# Replacements in a nanobody directed at a bacterial four-helix bundle

The target was a bacterial four-helix bundle protein, possibly one domain of a longer chain. The site lay mainly along its C-terminal helix and extended to residues near its N-terminus.

Target sequence: MKYENLEVWQRSFRLSVNIYKIFEHLKDFGLKEQMCRAGVSVPSNIAEGFERESDKEKVRFLIIAKGSLGELKTQVMIATEIAYISKENSLRIVTECELIGKMLGGLIRAIKNCS

Starting nanobody (VHH): EVQLVESGGGLVQPGGSLTLSCAASGSTSSIFFMAWYRQAPGKKRELVAGIFGRSGLLYMDSVKGRFTISRDNAKNSVYLQMNSLRAEDTAVYYCAAFGEDDDDYQYWGQGTLVTVSS

Here is the predicted structure of the unmutated complex.
């Protein structure tokens, strides 16, 4: 399975890139590092799950990816409250996090129903 | 509540083609993603192909390049085009539909038998 063909991976990859670009000039290096790490973790764990042979391992990594997405969403919401990011960009990111999360949840359930 | 009806199964020779259809009826607005599963006698049910979100596609490795899943949202239908069929593709094929939340009800069709034999 080529994970690059999965929409959920493609969206999470683009989301990670956008986090780097939006926060490129942020001087709060602690929060910036956390958001970038959480962002990269999402597509990375999707990719790792689909490189595994067993469905159990696939599900395990997809659950980790979903957790990282929740972490990123929370951190972006914090960044919004302290005016590190515009409301317009924040809404786009948060909405994308929610969509990717729903896609991951659906994929996890689809794989779990293989038995 | 959603009902799923599969159709299009049958007997086909190796190398042949079939199109499976899955028509959804009822409260179809609750459906977030749809998938085809199959189960051969004495084997576990396996995911064959799925449409997740608006365009997310997934194929089992053994069917990649031979099978194509598609959806017609106007008809609330999902299709599985199966080409270059092999004996190991023989199974009962099931359509499934899922809501977006983990605790949402899952909907399953009755299954349609595909037999690949000379």
């Amino acid at each position: 399975m080529k994970y690059e063909n999965l929409e959920v991976w493609q969206r999470s990859f683009r989301l990670s890139v956008n986090i780097y670009k939006i926060f490129e000039h942020l001087k709060d290096f602690g929060l910036k590092e956390q958001m970038c790490r959480a962002g990269v973790s999402v597509p990375s764990n999707i990719a790792e799950g689909f490189e595994r042979e067993s469905d159990k391992e696939k599900v395990r990594f997809l659950i980790i990816a979903k957790g990282s997405l929740g972490e990123l969403k929370t951190q972006v919401m914090i960044a919004t409250e302290i005016a590190y990011i515009s409301k317009e960009n924040s809404l786009r990111i948060v909405t994308e996090c929610e969509l990717i999360g729903k896609m991951l949840g659906g994929l996890i359930r689809a794989i779990k129903n293989c038995s | 509540e959603v009902q799923l009806v599969e159709s299009g199964g049958g007997l086909v020779q190796p190398g042949g083609s079939l199109t499976l259809s899955c028509a959804a009826s009822g409260s179809t607005s609750s459906i977030f993603f749809m998938a085809w599963y199959r189960q051969a006698p004495g084997k576990k049910r396996e995911l064959v192909a799925g449409i997740f979100g608006r365009s997310g596609l997934l194929y089992m490795d053994s069917v990649k390049g031979r099978f194509t899943i598609s959806r017609d949202n106007a008809k609330n239908s999902v299709y599985l085009q199966m080409n270059s069929l092999r004996a190991e593709d023989t199974a009962v094929y099931y359509c499934a539909a899922f809501g977006e939340d983990d605790d949402d009800y899952q909907y399953w069709g009755q299954g349609t038998l595909v037999t690949v034999s000379s």

All structures and binding outcomes described here were computed, and none came from an assay. Numbering is sequential along each chain rather than by an antibody scheme, and residues belong to the nanobody unless marked as the target's. Each design was made from the running best, initially the starting nanobody, and its replacements were carried forward only if it ranked higher.

## Design 1: E100W and Q106H

In CDR3, Glu100 formed a salt bridge with target Lys102, and Gln106 grazed target Asn113. Replacing them was predicted to be severely damaging. No reliable pose emerged, although exchanging a charge partner for a bulky indole may have contributed.

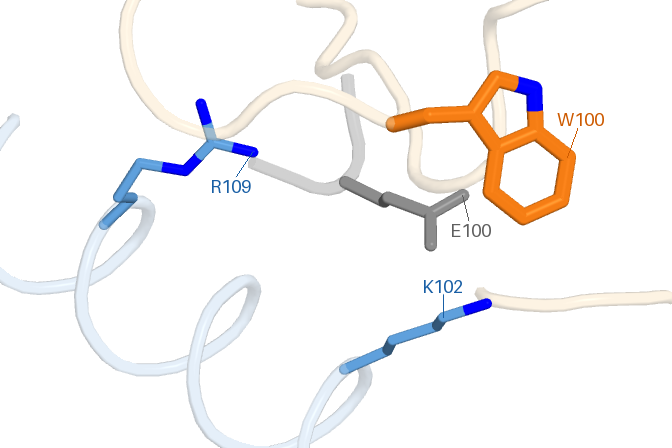
E100W laid onto the earlier pose near target Lys102 and Arg109, with the old side chain gray, the new one orange and target residues blue. Here and below, any dashes link polar atoms that lie close in one sampled model; the text counts only contacts that most of the models share.

## Design 2: Y59Q, D102Y and D104Q

Tyr59 in CDR2 brushed target Met1. In CDR3, Asp102 lightly touched target Lys66, Gly105 and Arg109, and Asp104 grazed the same arginine. The design ranked lower and could not be placed with confidence. Removing two acids beside basic target residues possibly weakened electrostatic attraction.

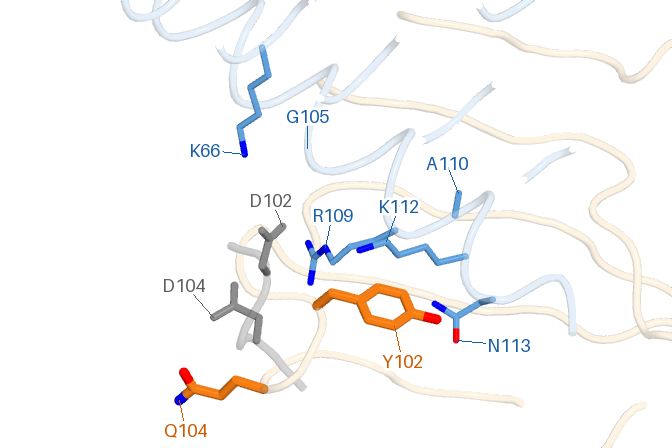
D102Y and D104Q laid onto the earlier pose near target Lys66, Arg109 and Asn113.

## Design 3: F33I and D101P

Phe33 in CDR1 rested on target Ala110, while the Asp101 backbone in CDR3 hydrogen-bonded to target Arg109. Predicted affinity was far lower, and the pose was uncertain. Proline restricts the backbone and may have distorted the loop, but its effect was not isolated.

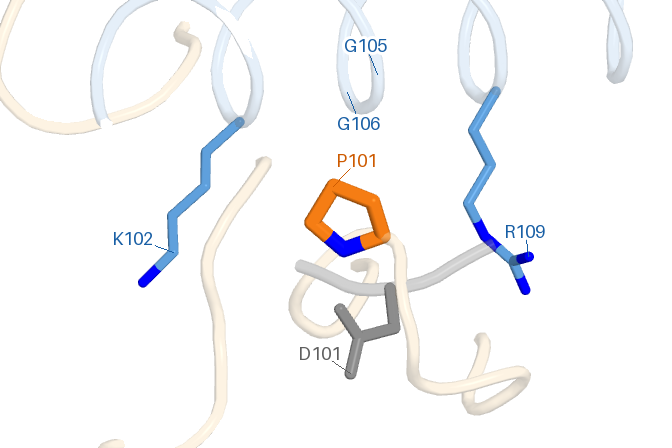
D101P with target Lys102, Gly105, Gly106 and Arg109.

## Design 4: S55G, G56A, L58F and Q106H

In CDR2, Ser55 and Gly56 hydrogen-bonded to target Glu7, and Leu58 lay against target Met1 and Phe50. Gln106 grazed target Asn113. The design scored above the start and became the running best.

Gly55 and Ala56 bonded to target Glu7 through their backbones, Phe58 met target Phe50, Lys58 and Leu107, and His106 remained peripheral. The aromatic ring may have covered this largely nonpolar patch more fully.

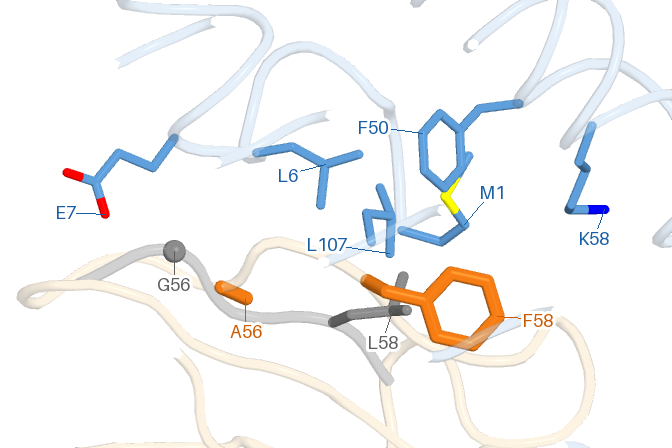
L58F and G56A with target Glu7, Phe50, Lys58 and Leu107.

## Design 5: G53D, L57I and D104G

In CDR2, Gly53 had no persistent contact and Leu57 leaned on target Met103. Asp104 skimmed target Arg109. Together the replacements were predicted to destabilize the complex. Ile57 lost the methionine contact and Phe58 left target Phe50, while Asp102 gained a salt bridge with target Lys66. Asp53 found no partner and may have constrained the loop.

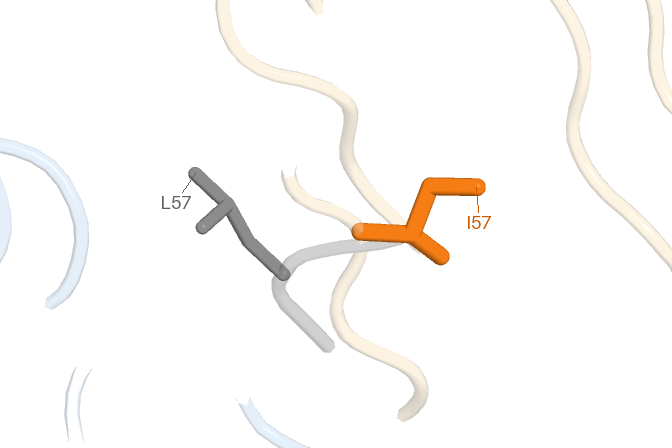
L57I, with the old binder laid onto the new pose and no target residue close enough to draw.

## Design 6: F33L and G99L

Phe33 covered target Gly106 and Ala110, and the Gly99 backbone in CDR3 bonded to target Arg109. This pair scored below the running best. Leu33 retained only the glycine contact, and the bond at position 99 disappeared. Lys44 and Phe58 also lost packing on target Ser115 and Phe50, respectively, suggesting a looser fit.

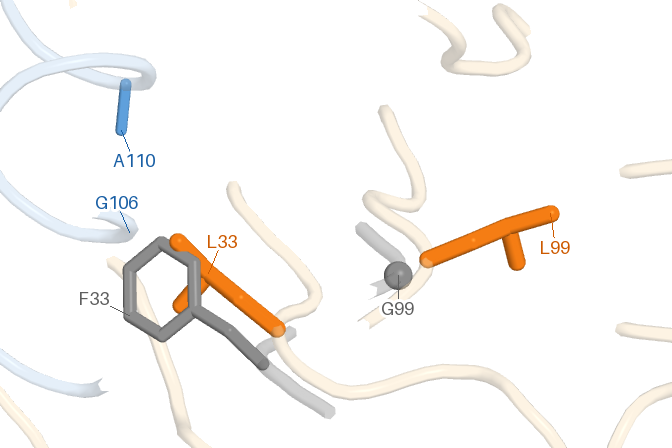
F33L and G99L with target Gly106 and Ala110.

## Design 7: G53D and D104G

Gly53 lacked a steady partner, and Asp104 only just reached target Arg109. Predicted affinity was lower. Neither new residue engaged the target, and Phe58 again left target Phe50. These two replacements from design 5 were therefore unfavorable even without L57I, perhaps because moving glycines altered loop flexibility.

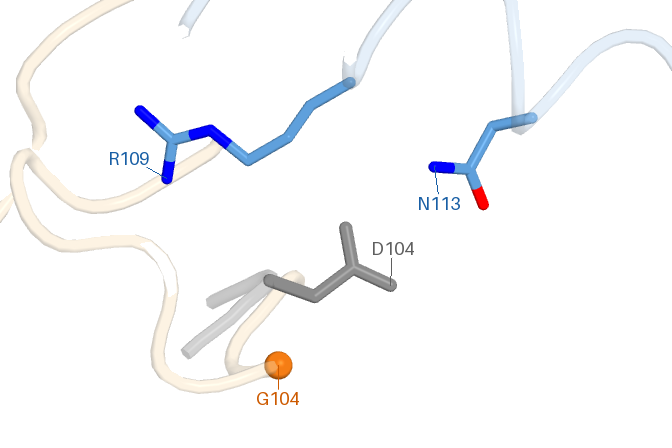
D104G with target Arg109 and Asn113.

## Design 8: F58L and H106N

Phe58 packed against target Phe50, Lys58 and Leu107, and His106 brushed target Asn113. The design ranked lower. Leu58 touched target Leu6, Phe50 and Leu107, and Asn106 gained a hydrogen bond to target Arg109. The result was consistent with a preference for the larger ring at position 58, although position 106 changed both here and in design 4.

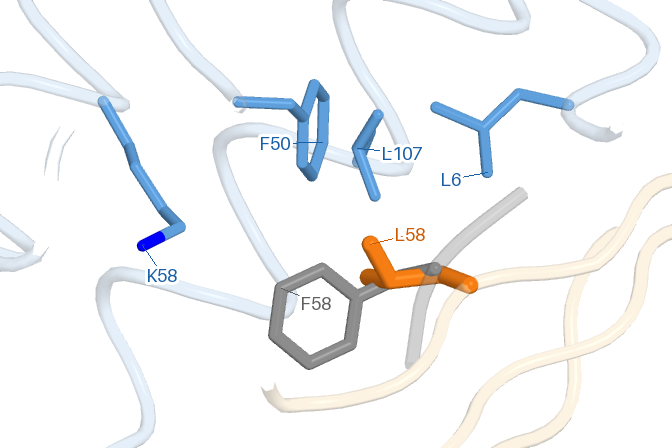
F58L with target Leu6, Phe50, Lys58 and Leu107.

## Design 9: L57V, E100Q and D104Y

Leu57 contacted target Met103, Glu100 paired with target Lys102, and Asp104 grazed target Arg109. The design scored far below the running best. Val57 merely brushed target Glu7, and Phe58 left target Phe50. Gln100 made a backbone bond to target Arg109, against which Tyr104 packed. As in design 1, a large decline accompanied removal of the acid at position 100, suggesting that its salt bridge mattered.

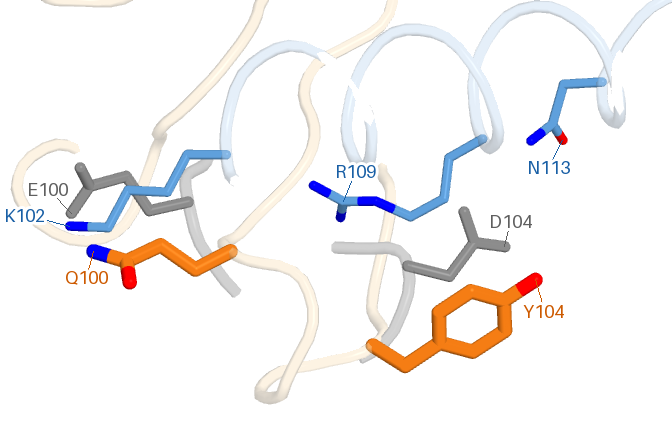
E100Q and D104Y with target Lys102, Arg109 and Asn113.

## Design 10: F32E and F33L

In CDR1, Phe32 lay against target Lys102, and Phe33 against target Gly106 and Ala110. The replacements were predicted to be damaging. Glu32 formed no lasting contact despite the nearby lysine, Leu33 kept only the glycine contact, and Phe58 left target Phe50. The lost packing probably outweighed new contacts from Arg54 to target Leu99 and from Asp61 to target Met1.

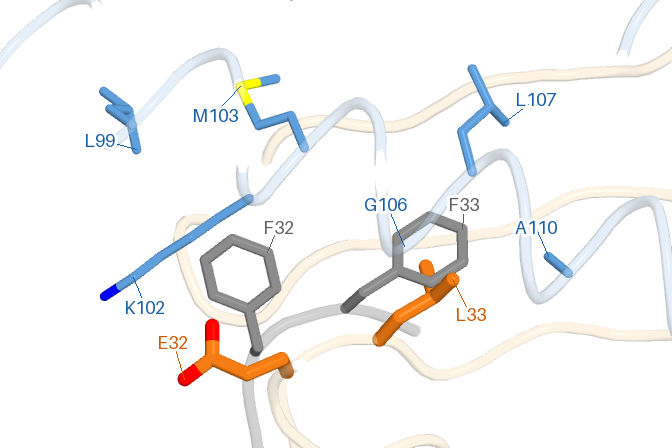
F33L and F32E with target Lys102, Met103, Gly106 and Ala110.

## Design 11: F52Y and F98I

Phe52 in CDR2 sat on target Leu99 and Met103, while Phe98 in CDR3 skimmed target Ala110 and Asn113. Predicted affinity was lower. Tyr52 kept the same partners, Ile98 packed against target Arg109 and Ala110, and Phe33 and His106 gained interactions. The contacts did not explain the decline.

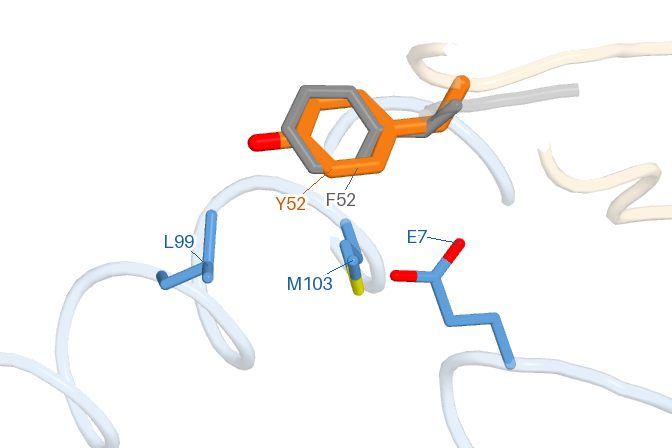
F52Y with target Glu7, Leu99 and Met103.

## Design 12: F32L, G55L, D101K and D104L

Phe32 touched target Lys102, the Gly55 and Asp101 backbones bonded to target Glu7 and Arg109, respectively, and Asp104 grazed that arginine. The set was predicted to be tolerated, leaving the running best unchanged. Leu32 and Leu55 packed against their predecessors' partners, while Lys101 and Leu104 had none. New packing between Phe52 and target Lys102 may have helped offset the lost bonds.

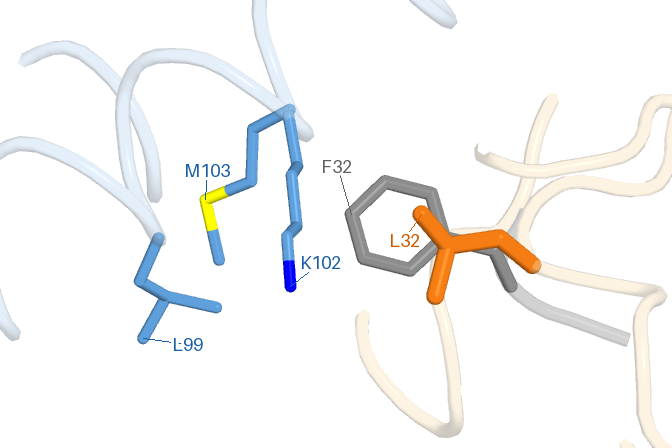
F32L with target Leu99, Lys102 and Met103.

## Design 13: F33L, L57I and D101N

Phe33 covered target Gly106 and Ala110, Leu57 touched target Met103, and the Asp101 backbone bonded to target Arg109. The combination was predicted to be advantageous and became the running best.

Asn101 preserved the backbone bond, but positions 33, 57 and 58 lost packing. Met60 reached target Lys58, and Arg54 reached target Leu99 while approaching the like-charged target Arg11. Because F33L and L57I had both appeared in lower-ranked designs, the gain may have depended on D101N or on the combination. The contacts offered no clear reason.

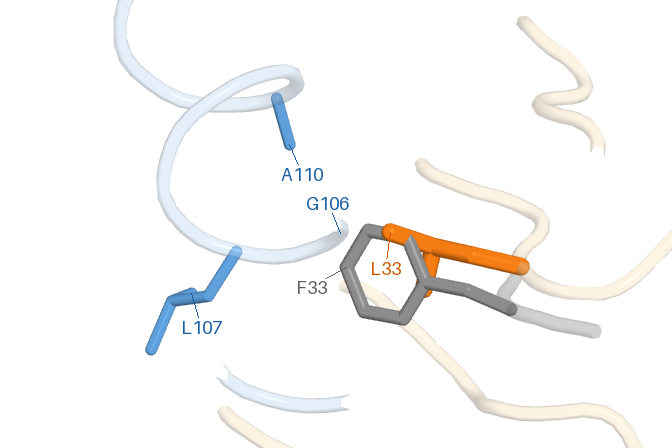
F33L with target Gly106, Leu107 and Ala110.

## Design 14: D104E and Y105D

Neither Asp104 nor Tyr105 in CDR3 had a steady target contact. The design ranked about level with the running best and was not retained. Both new residues also remained unengaged, which probably explained the neutral result.

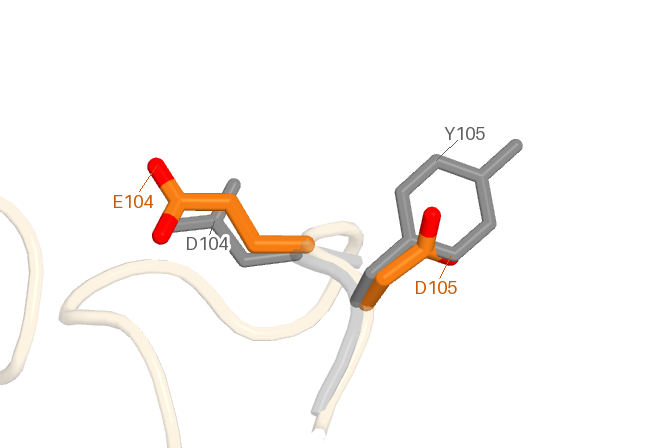
D104E and Y105D, with no target residue close enough to draw.

## Design 15: F32L and R54F

Phe32 packed against target Lys102 and Met103. Arg54 in CDR2 touched target Leu99 and lay near target Arg11. The replacements were predicted to stabilize the complex and were carried forward.

Phe54 covered target Leu99 and Met103, whereas Leu32 made only glancing contacts, and Arg45 and Glu100 lost some interactions. Exchanging a repelled charge for a ring on a hydrophobic patch was a likely benefit, although R54F was not tested alone.

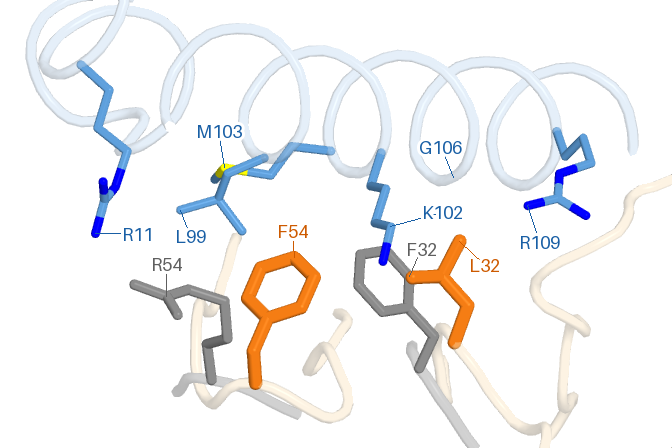
R54F and F32L with target Arg11, Leu99, Lys102 and Met103.

## Design 16: F54W and D102Y

Phe54 rested on target Leu99 and Met103, and Asp102 brushed target Arg109. The design ranked lower. Trp54 kept the packing and added a hydrogen bond to target Glu7, Glu100 regained packing on target Lys102, and Tyr102 stayed peripheral. These contacts left the result unexplained, though D102Y had also featured in the lower-ranked design 2.

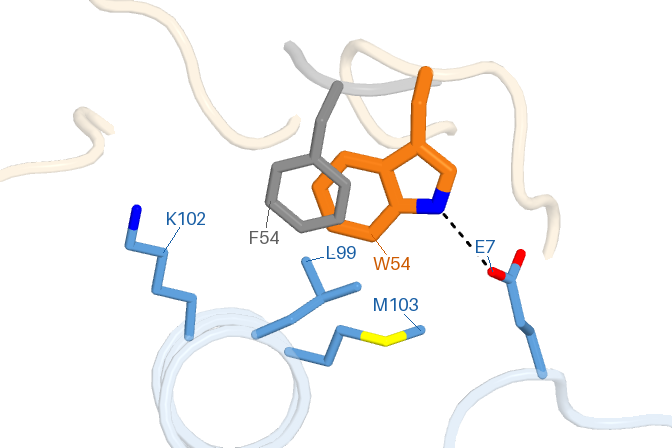
F54W with target Glu7, Leu99, Lys102 and Met103.

## Design 17: F98Y and E100D

Phe98 lay across target Arg109, Ala110 and Asn113, and Glu100 paired with target Lys102. Predicted affinity was essentially unchanged, so the running best stood. Tyr98 hydrogen-bonded to the asparagine, Asp100 kept the salt bridge, and Asp102 gained one with target Lys66. Conserving the ring and the charge apparently preserved their roles.

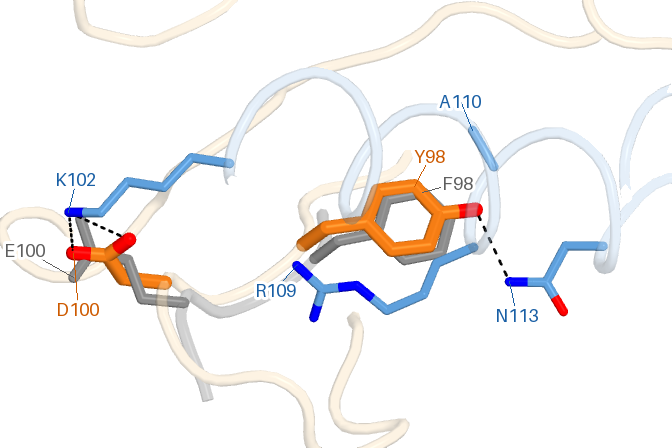
F98Y and E100D with target Lys102, Arg109, Ala110 and Asn113.

## Design 18: G99Q and Y105D

The Gly99 backbone bonded to target Arg109, while Tyr105 had no persistent partner. This design ranked higher and became the running best.

Gln99 kept the bond, and the backbones of Asp104 and Asp105 joined it around the same arginine. Glu100 also regained packing on target Lys102. Since Y105D had brought no gain alongside D104E, G99Q or the pair together may have reshaped CDR3 to fit the arginine.

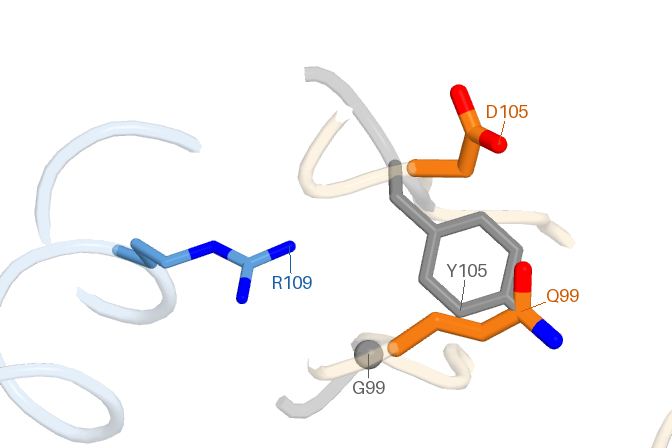
G99Q and Y105D with target Arg109.

## Design 19: F52M and F98H

Phe52 packed against target Met103 and Gly106, and Phe98 against target Arg109, Ala110 and Asn113. The replacements were predicted to destabilize the complex severely. No dependable pose was obtained, but flexible methionine and polar histidine were plausibly poor substitutes for two phenyl rings lying on the helix.

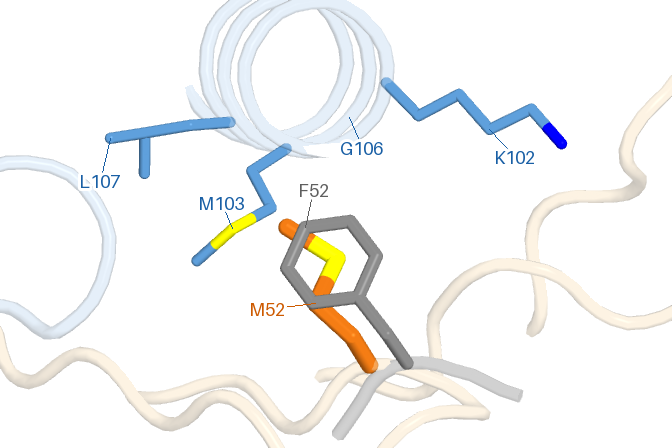
F52M with target Lys102, Met103, Gly106 and Leu107.

## The final design and the target's preferences

Design 18 was the best overall, with predicted affinity far higher than that of the start and a confidently modelled interface. It carried F32L, F33L, R54F, S55G, G56A, L57I, L58F, G99Q, D101N, Y105D and Q106H.

Final sequence: EVQLVESGGGLVQPGGSLTLSCAASGSTSSILLMAWYRQAPGKKRELVAGIFGFGAIFYMDSVKGRFTISRDNAKNSVYLQMNSLRAEDTAVYYCAAFQENDDDDHYWGQGTLVTVSS

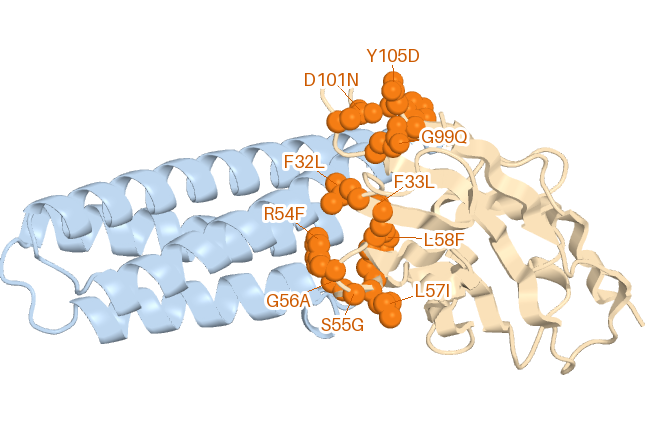
The final complex, with the target pale blue, the binder pale orange and side chains that differ from the start as orange spheres.

Because replacements were made in groups, preferences at single positions remained inferences. The predictions favored hydrophobic coverage of the target's C-terminal helix: Phe52 and Phe54 around target Met103, Phe58 on target Leu107, and phenylalanine or tyrosine at position 98 over target Ala110. They also favored an acid at position 100 for target Lys102, and a CDR3 whose backbone at positions 99, 104 and 105 bonded to target Arg109, with Asp104 adding a salt bridge. Framework residues Tyr37, Lys44, Arg45, Leu47 and Trp108 held the target's C-terminal end and Asp61 its N-terminus, but none was varied.

The predictions disfavored designs that removed the charge at position 100, replaced Phe52 and Phe98 together, or introduced Asp53, Pro101 or Tyr102. At position 54, they favored phenylalanine over a positive charge near target Arg11, while the design with the bulkier tryptophan ranked lower despite its added hydrogen bond.